The starting design is an antibody Fv that sits against the helices of a YmgB/AriR family biofilm development regulator from Pantoea. All structures and binding outcomes here are computed, and none is measured.

Starting design: VH: QVHLVQSGAEVKKPGASVKVSCKASGYTSSLYEIHWVRQAPGQRLEWMGWIIPELDDTRYSQKFQDRVTITRDTSASTAYMELSSLRSEDTAVYYCALAIIIRFSVVISIWGQGTMVTVSS VL: DIVMTQSPDSLAVSLGERATINCKSSQNLFYSSTNRNLLAWYQQKPGQPPKLLFYWASTRYSGVPDRFSGSGSGTDFTLTISSLQAEDVAVYYCHQELKSPYTFGGGTKVEIK

Target: MQQTLITSEYEMSAFLQAFDERYDDEKRVLSEAVVFLLARSGRASRKAILLYLIAELEGTQDVIRLNVLRSCLELVTRPADYTDN

Backbone model:
């Protein structure tokens, strides 16, 4: 999605359903980010999600978490017509 | 090694406005909040509002919502708090404070030096 | 608004002795989405801005001496200085980050007896 703006849990579910089920760890991180942003700002834009993920990357040294966060960044920046193979 | 530098002390008359600046220097996180908190002499700290500069999102304490405006200039790494319709009970030290957003929580970690605003006839 | 009540208002403690500061909130500060109590402790010395000691009730901020500890959950929280030192003379504030407006306690002034 070129422009993502999430303002409800229903929109969050639709956002997460766009990603393949192999991304369970990434979906969990993205869900937590969106929940935080909704509670804090009332909305979660693509920019807000990206900034959140980058801030998490800057604050962690756990290699497993770093790999999940980098994967999250790739998922959020994908073109709208991207398909997994 | 982040630090916040605020503008200098102000003396104002009742009914005027004051605008305090807060410049962040050193390390800059991609997602952070700048909070404004005041402390009248001998009183507790009082939260006024915050801004997320990168998103231009603001939240205000309902007490100040009609008189406070928080803005930013991201190119200068600076936030501003303007308080209008000043009265003597607004005499206080005004602090800006940087909060980082980590693991679904907000942590106010770095405070500016404070700006004394005195409102007197 | 969530009311934050500290006790005592002031506390005089001999050097090397234990200082205990209590904070009560009018609402439960536990946030189930993160499993954390959204309470912080600050130290403020005269003429200085506050300094962060603890967040999430019991998580020590970088550089805070081991003699400080934070504990508690829900509505009841405690800051303890196990062996008071001269540089610990300050006013201590609790602060909640659960619900806007993000309120502070009235402060506890710690002095040397």
């Amino acid at each position: 999605m070129q422009q993502t703006l999430i303002t409800s849990e229903y929109e969050m579910s639709a956002f997460l359903q766009a990603f393949d089920e192999r991304y369970d760890d990434e979906k969990r991180v993205l869900s937590e980010a969106v929940v935080f942003l909704l509670a804090r700002s009332g909305r979660a834009s693509r920019k807000a999600i990206l900034l959140y993920l980058i801030a998490e990357l800057e604050g962690t040294q756990d290699v497993i978490r770093l790999n999940v966060l980098r994967s999250c960044l790739e998922l959020v920046t994908r073109p709208a017509d991207y398909t997994d193979n | 090694q982040v630090h916040l530098v605020q503008s200098g002390a102000e003396v104002k008359k009742p009914g005027a406005s004051v605008k305090v600046s807060c410049k962040a220097s050193g390390y800059t996180s991609s997602l952070y909040e700048i909070h404004w908190v005041r402390q009248a002499p001998g009183q507790r700290l009082e939260w006024m509002g915050w801004i997320i500069p990168e998103l231009d999102d603001t939240r205000y304490s309902q007490k100040f919502q009609d008189r406070v405006t928080i803005t930013r200039d991201t190119s200068a790494s600076t936030a501003y708090m303007e308080l209008s319709s000043l009265r003597s009970e607004d005499t206080a030290v005004y602090y800006c404070a940087l909060a980082i957003i980590i693991r679904f929580s907000v942590v106010i970690s770095i405070w500016g030096q404070g700006t004394m605003v005195t409102v007197s006839s | 608004d969530i009311v934050m009540t500290q006790s005592p208002d002031s506390l005089a403690v001999s050097l090397g002795e234990r200082a205990t500061i209590n904070c009560k909130s009018s609402q439960n500060l536990f946030y189930s989405s993160t499993n954390r109590n959204l309470l912080a402790w600050y130290q403020q010395k005269p003429g200085q801005p506050p300094k962060l000691l603890f967040y999430w009730a019991s998580t020590r901020y970088s550089g805070v001496p081991d003699r400080f500890s934070g504990s508690g959950s829900g509505t009841d929280f405690t800051l303890t200085i196990s062996s008071l030192q001269a540089e610990d003379v300050a006013v201590y504030y609790c602060h909640q980050e659960l619900k806007s407006p993000y309120t502070f306690g009235g402060g506890t002034k710690v002095e040397i007896k």

The prefixes H: and L: mark the binder's heavy and light chains, each numbered sequentially; unprefixed residues belong to the target. The heavy chain supplies most of the interface, covering a hydrophobic patch formed by Phe36, Leu51 and Tyr52. Nearby, Arg40 forms a salt bridge with H:Glu33, lies against H:Trp50 and hydrogen-bonds to L:Tyr102.

## Candidate 1

Is changing H: phenylalanine 104 to leucine expected to strengthen or weaken binding?

Prediction: It strengthens binding. Both residues pack against Glu32, Phe36 and Tyr52 from CDR-H3, though leucine gives up a backbone hydrogen bond to Tyr52. The contacts do not explain the gain, but the site may accommodate a smaller side chain more easily. The edit enters the parent sequence, the best design so far.

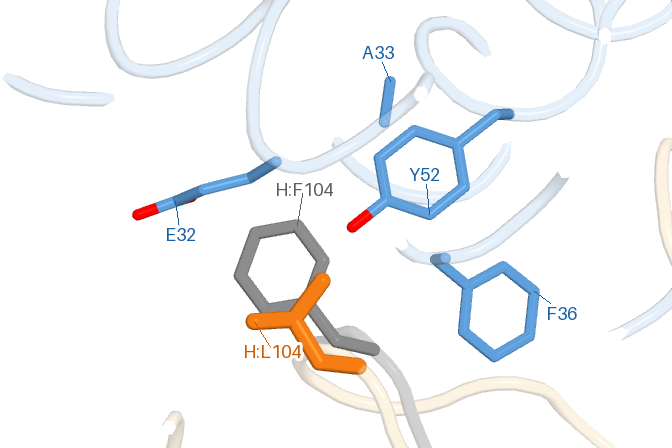
H: phenylalanine 104 to leucine, with the old side chain gray, the new one orange, and target Glu32, Phe36 and Tyr52 blue. Each close-up shows one of several predicted models, with close polar atoms joined by dashes; the description keeps to bonds found in a majority of the models.

## Candidate 2

Does changing H: serine 30 to alanine give a binder that outperforms the parent sequence?

Prediction: Yes, it does. In CDR-H1, serine hydrogen-bonds to the backbone of Leu51 and Ala55. Alanine loses those bonds, stays against Ile54 and gains a backbone hydrogen bond to Glu58, which H:Tyr27 now packs against too. A methyl group probably suits this largely nonpolar helix surface better than a hydroxyl. The edit is kept.

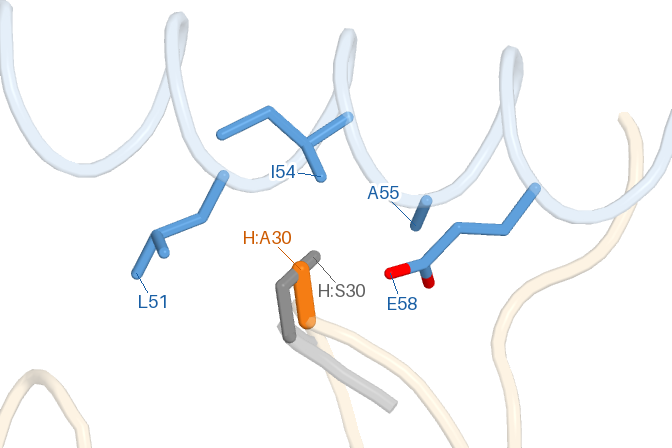
H: serine 30 to alanine, beside target Leu51, Ile54, Ala55 and Glu58.

## Candidate 3

Would changing H: tryptophan 50 to aspartate give me a better binder than I have now?

Prediction: No, a worse one. This CDR-H2 position trades packing against Arg40 for a salt bridge. H:Asp57 also pairs with Arg40, while H:Arg59 loses its bond to that residue's backbone. Added charge pairs apparently cannot replace a broad aromatic face against the arginine, so tryptophan stays.

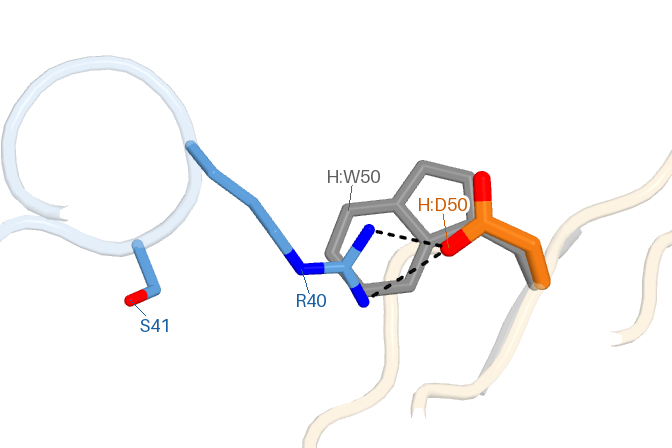
H: tryptophan 50 to aspartate, beside target Arg40 and Ser41.

## Candidate 4

If we change H: arginine 103 to tyrosine, does the binder hold on any differently?

Prediction: Not really. The CDR-H3 arginine makes a salt bridge and a backbone hydrogen bond to Glu56, but also lies against the positively charged Arg65. Tyrosine only grazes these residues. Losing an attraction and a repulsion together may leave the balance unchanged. The parent sequence keeps arginine.

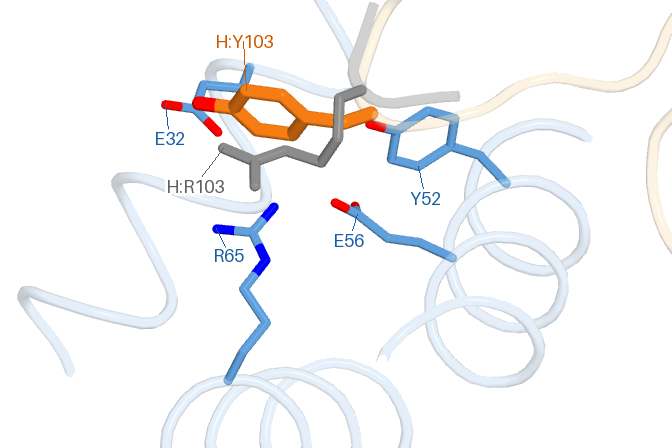
H: arginine 103 to tyrosine, with target Glu32, Tyr52, Glu56 and Arg65.

## Candidate 5

Is the binder worse than the parent sequence after changing H: leucine 104 to glycine?

Prediction: No, it binds about the same. Packing against Glu32, Phe36 and Tyr52 disappears, but glycine makes a backbone hydrogen bond to Tyr52, and H:Ile101 gains contact with that tyrosine. These gains may offset the missing side chain. The edit is not adopted.

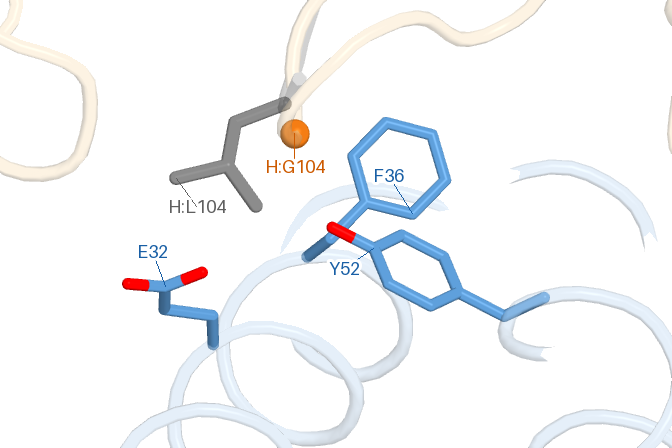
H: leucine 104 to glycine, with target Glu32, Phe36 and Tyr52.

## Candidate 6

How does binding compare with the parent sequence after changing H: aspartate 57 to tyrosine?

Prediction: It is far weaker. In CDR-H2, aspartate hydrogen-bonds to Ser41 and forms a salt bridge with Arg43 in a target loop. With tyrosine, the complex cannot be modelled reliably, so its contacts are unknown. Lost charge and added bulk are both plausible causes. Aspartate stays.

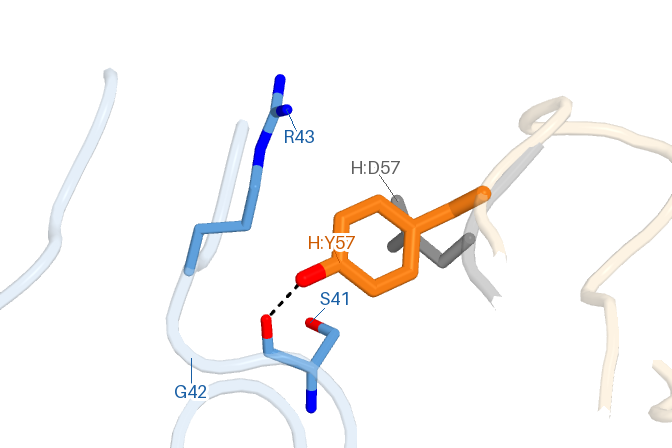
H: aspartate 57 to tyrosine, with target Ser41, Gly42 and Arg43.

## Candidate 7

Does binding strengthen or weaken when we combine H: alanine 30 to threonine, H: aspartate 57 to glutamate, H: leucine 104 to phenylalanine and H: valine 106 to isoleucine?

Prediction: It weakens greatly. Threonine only brushes the helix, and both it and H:Tyr27 lose their hold on Glu58. Glutamate keeps the Arg43 salt bridge but loses Ser41. Phenylalanine packs broadly, and isoleucine preserves the contacts with Phe36 and Arg40. The lost hydrogen bonds may matter, but no single edit can be blamed. None is kept.

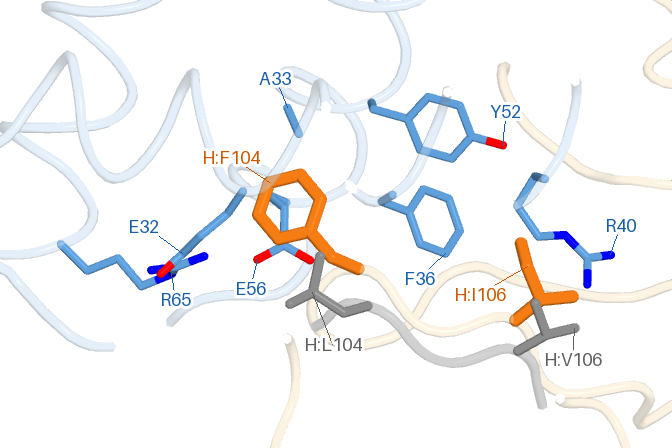
H: leucine 104 to phenylalanine and H: valine 106 to isoleucine, with target residues including Phe36, Arg40, Tyr52 and Glu56.

## Candidate 8

Is the parent sequence outperformed by combining H: alanine 30 to isoleucine, H: glutamate 54 to valine, H: leucine 55 to glycine and H: leucine 104 to alanine?

Prediction: No, this candidate binds far worse. No trustworthy bound arrangement emerges. In the parent sequence, H:Glu54 and H:Leu55 together cover Lys47, Ala48 and Leu51. Trimming them while enlarging H:Ala30 may spoil the fit along that helix. The set is dropped.

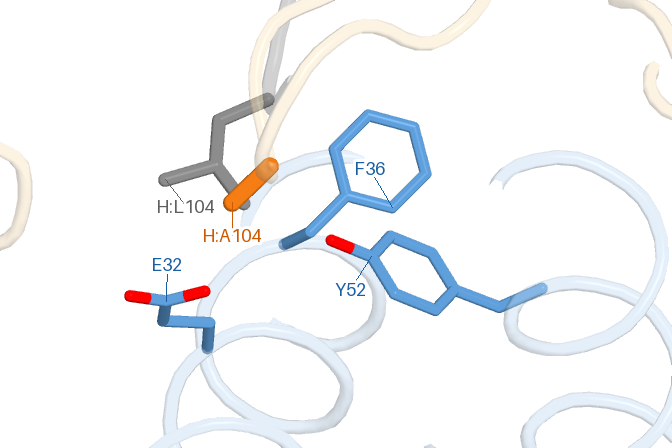
H: leucine 104 to alanine, with target Glu32, Phe36 and Tyr52.

## Candidate 9

Would changing H: serine 105 to proline give me a better binder?

Prediction: No, a worse one. Serine hardly reaches Phe36, and proline makes no lasting contact, but neighbouring H:Leu104 loses its packing against Glu32 and Tyr52. Proline restricts the backbone and probably reshapes CDR-H3. Serine is retained.

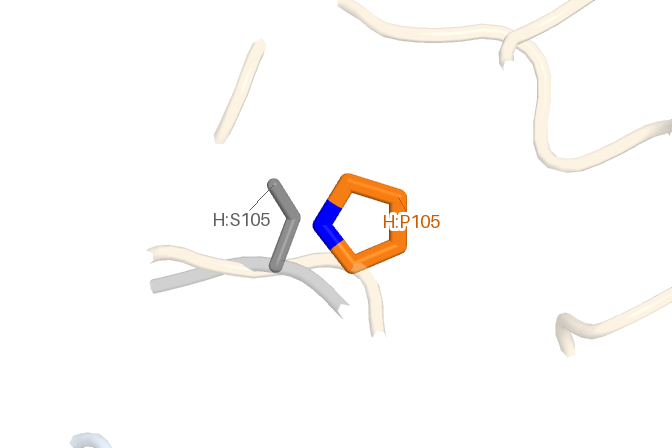
H: serine 105 to proline, with no target residue near enough to draw.

## Candidate 10

Does the binder hold on differently with H: leucine 31 to phenylalanine, H: isoleucine 52 to tyrosine, H: arginine 59 to serine and H: valine 106 to alanine?

Prediction: Yes, it loses much of its hold. Its placement is too uncertain to assign contacts. In the parent sequence, H:Leu31 rests on Leu51 and Tyr52, H:Ile52 skims Ser41, and H:Arg59 and H:Val106 both engage Arg40. Crowding by the new rings or reduced support around Arg40 could contribute. The parent sequence stands.

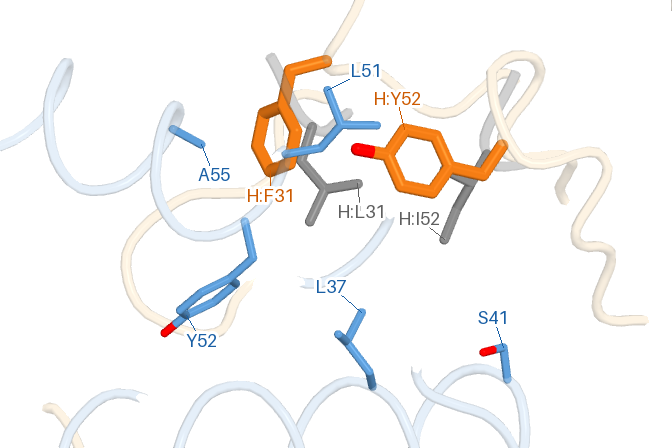
H: leucine 31 to phenylalanine and H: isoleucine 52 to tyrosine, with target Leu37, Ser41, Leu51, Tyr52 and Ala55.

## Candidate 11

Is the binder worse after changing H: isoleucine 101 to valine?

Prediction: No, it binds about the same. Valine keeps this CDR-H3 position against Phe36 and also meets Tyr52. Either branched hydrophobic side chain seems adequate for this aromatic patch. Isoleucine remains.

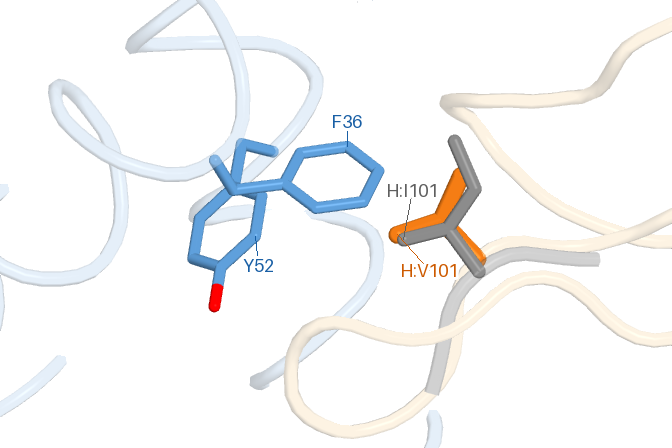
H: isoleucine 101 to valine, beside target Phe36 and Tyr52.

## Candidate 12

How does binding compare after H: threonine 28 to isoleucine, H: alanine 99 to glycine, H: leucine 104 to glycine and L: serine 33 to tyrosine?

Prediction: It is tighter than with the parent sequence. In CDR-L1, where serine has no stable contact, L:Tyr33 hydrogen-bonds to Glu9 and packs against Val35. H:Gly104 bonds to Tyr52 through the backbone, while CDR-H2 loses some packing against Lys47 and Leu51. Positions H:28 and H:99 make no persistent target contact before or after.

Since the H:Gly104 edit is about neutral alone, the tyrosine's longer reach is a plausible source of the gain, though it is not tested separately. All four edits enter the parent sequence.

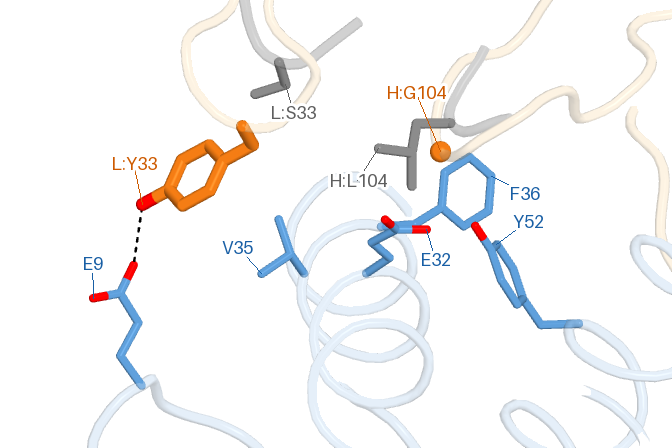
H: leucine 104 to glycine and L: serine 33 to tyrosine, with target Glu9, Glu32, Val35, Phe36 and Tyr52.

## Candidate 13

Is binding strengthened or weakened by H: tyrosine 27 to arginine, H: alanine 30 to phenylalanine, H: isoleucine 101 to valine and H: arginine 103 to glutamine?

Prediction: It is weakened. Positions H:27 and H:30 both lose their hydrogen bonds to Glu58, and the new arginine forms no salt bridge despite its complementary charge. Valine preserves the packing, and glutamine keeps the backbone bond to Glu56 while leaving Arg65. As in candidate 7, releasing Glu58 is a possible cause. These edits are discarded.

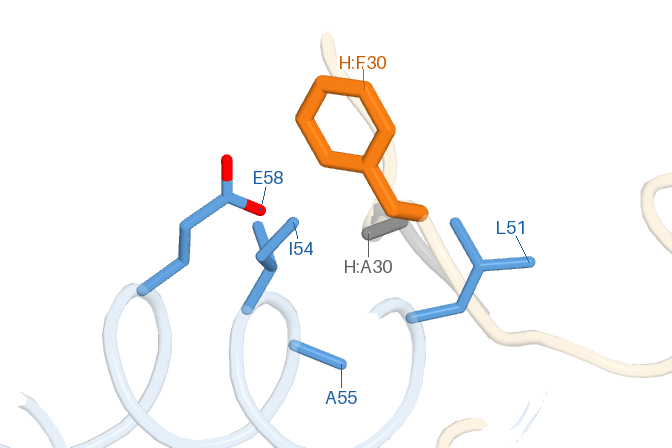
H: alanine 30 to phenylalanine, beside target Leu51, Ile54, Ala55 and Glu58.

## Candidate 14

Does combining H: alanine 30 to tryptophan, H: leucine 31 to tyrosine, H: tryptophan 50 to aspartate and H: glutamate 54 to alanine outperform the parent sequence?

Prediction: No, it falls far short. H:Trp30 keeps Leu51 but loses Ile54, Ala55 and Glu58, and H:Tyr31 exchanges Tyr52 for Phe36. H:Ala54 retains the backbone bond to Lys47. H:Asp50 again pairs with Arg40, while H:Val106 loses that arginine and H:Asp57 its bond to Ser41. The aspartate edit is unfavorable alone, and bulk in CDR-H1 may add to the cost. Nothing is carried forward.

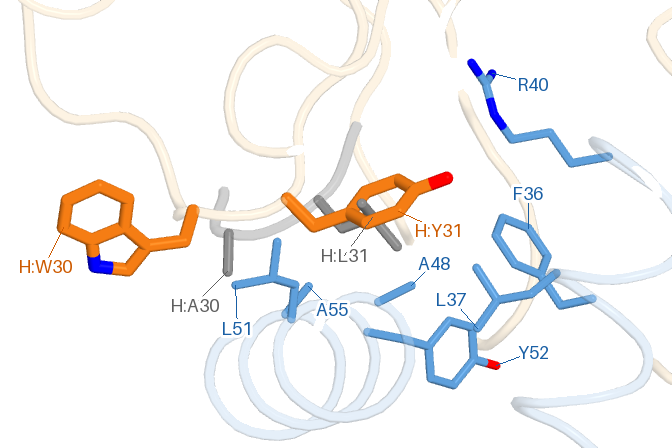
H: leucine 31 to tyrosine and H: alanine 30 to tryptophan, with target residues including Phe36, Leu51, Tyr52 and Ala55.

## Candidate 15

Would changing H: histidine 35 to tryptophan give me a better binder?

Prediction: No, an equivalent one. Both side chains make only marginal contact with Arg40 from CDR-H1, so the larger ring appears to add little. Histidine stays.

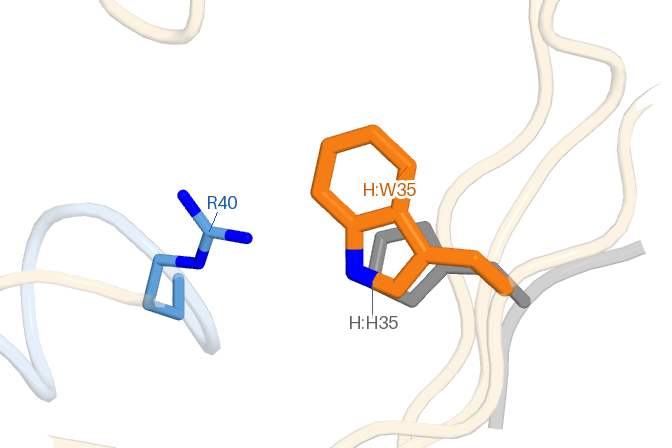
H: histidine 35 to tryptophan, near target Arg40.

## What does this target want from a binder?

Candidate 12 is the best design overall, predicted to bind far better than the start. It carries H:Ile28, H:Ala30, H:Gly99, H:Gly104 and L:Tyr33.

Final design: VH: QVHLVQSGAEVKKPGASVKVSCKASGYISALYEIHWVRQAPGQRLEWMGWIIPELDDTRYSQKFQDRVTITRDTSASTAYMELSSLRSEDTAVYYCALGIIIRGSVVISIWGQGTMVTVSS VL: DIVMTQSPDSLAVSLGERATINCKSSQNLFYSYTNRNLLAWYQQKPGQPPKLLFYWASTRYSGVPDRFSGSGSGTDFTLTISSLQAEDVAVYYCHQELKSPYTFGGGTKVEIK

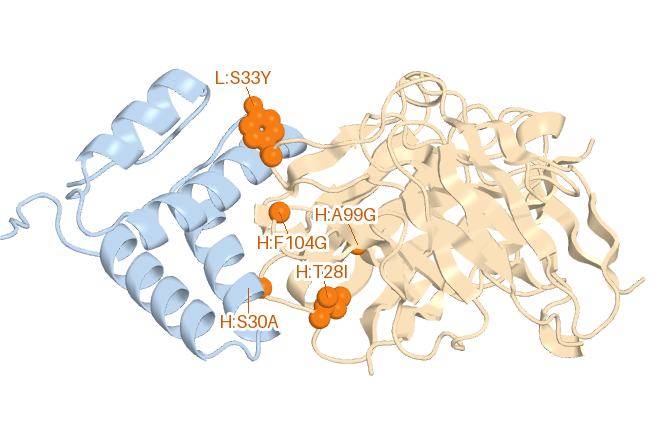
The whole final complex, with the target pale blue, the binder pale orange and side chains that differ from the start as orange spheres.

The predictions favor surrounding Arg40 with mixed chemistry: acidic H:Glu33, aromatic H:Trp50, hydrophobic H:Val106, and hydrogen bonds from H:Arg59 and L:Tyr102. Beside it, they favor the short acidic H:Asp57 facing Ser41 and Arg43.

Along the helix from Leu51 to Glu58, they favor small, nonpolar H:Ala30, with H:Tyr27 holding Glu58. Aliphatic side chains at H:31 and H:101 cover the hydrophobic patch, and H:104 does well with leucine or glycine. A tyrosine at L:33 extends the modelled interface to Glu9 and Val35, although its benefit is inferred from a combined edit.

The predictions disfavor aspartate at H:50, tyrosine at H:57 and proline at H:105. Every combination that enlarges H:Ala30 also fares worse, so keeping that position small and the Glu58 contacts intact is the safer choice.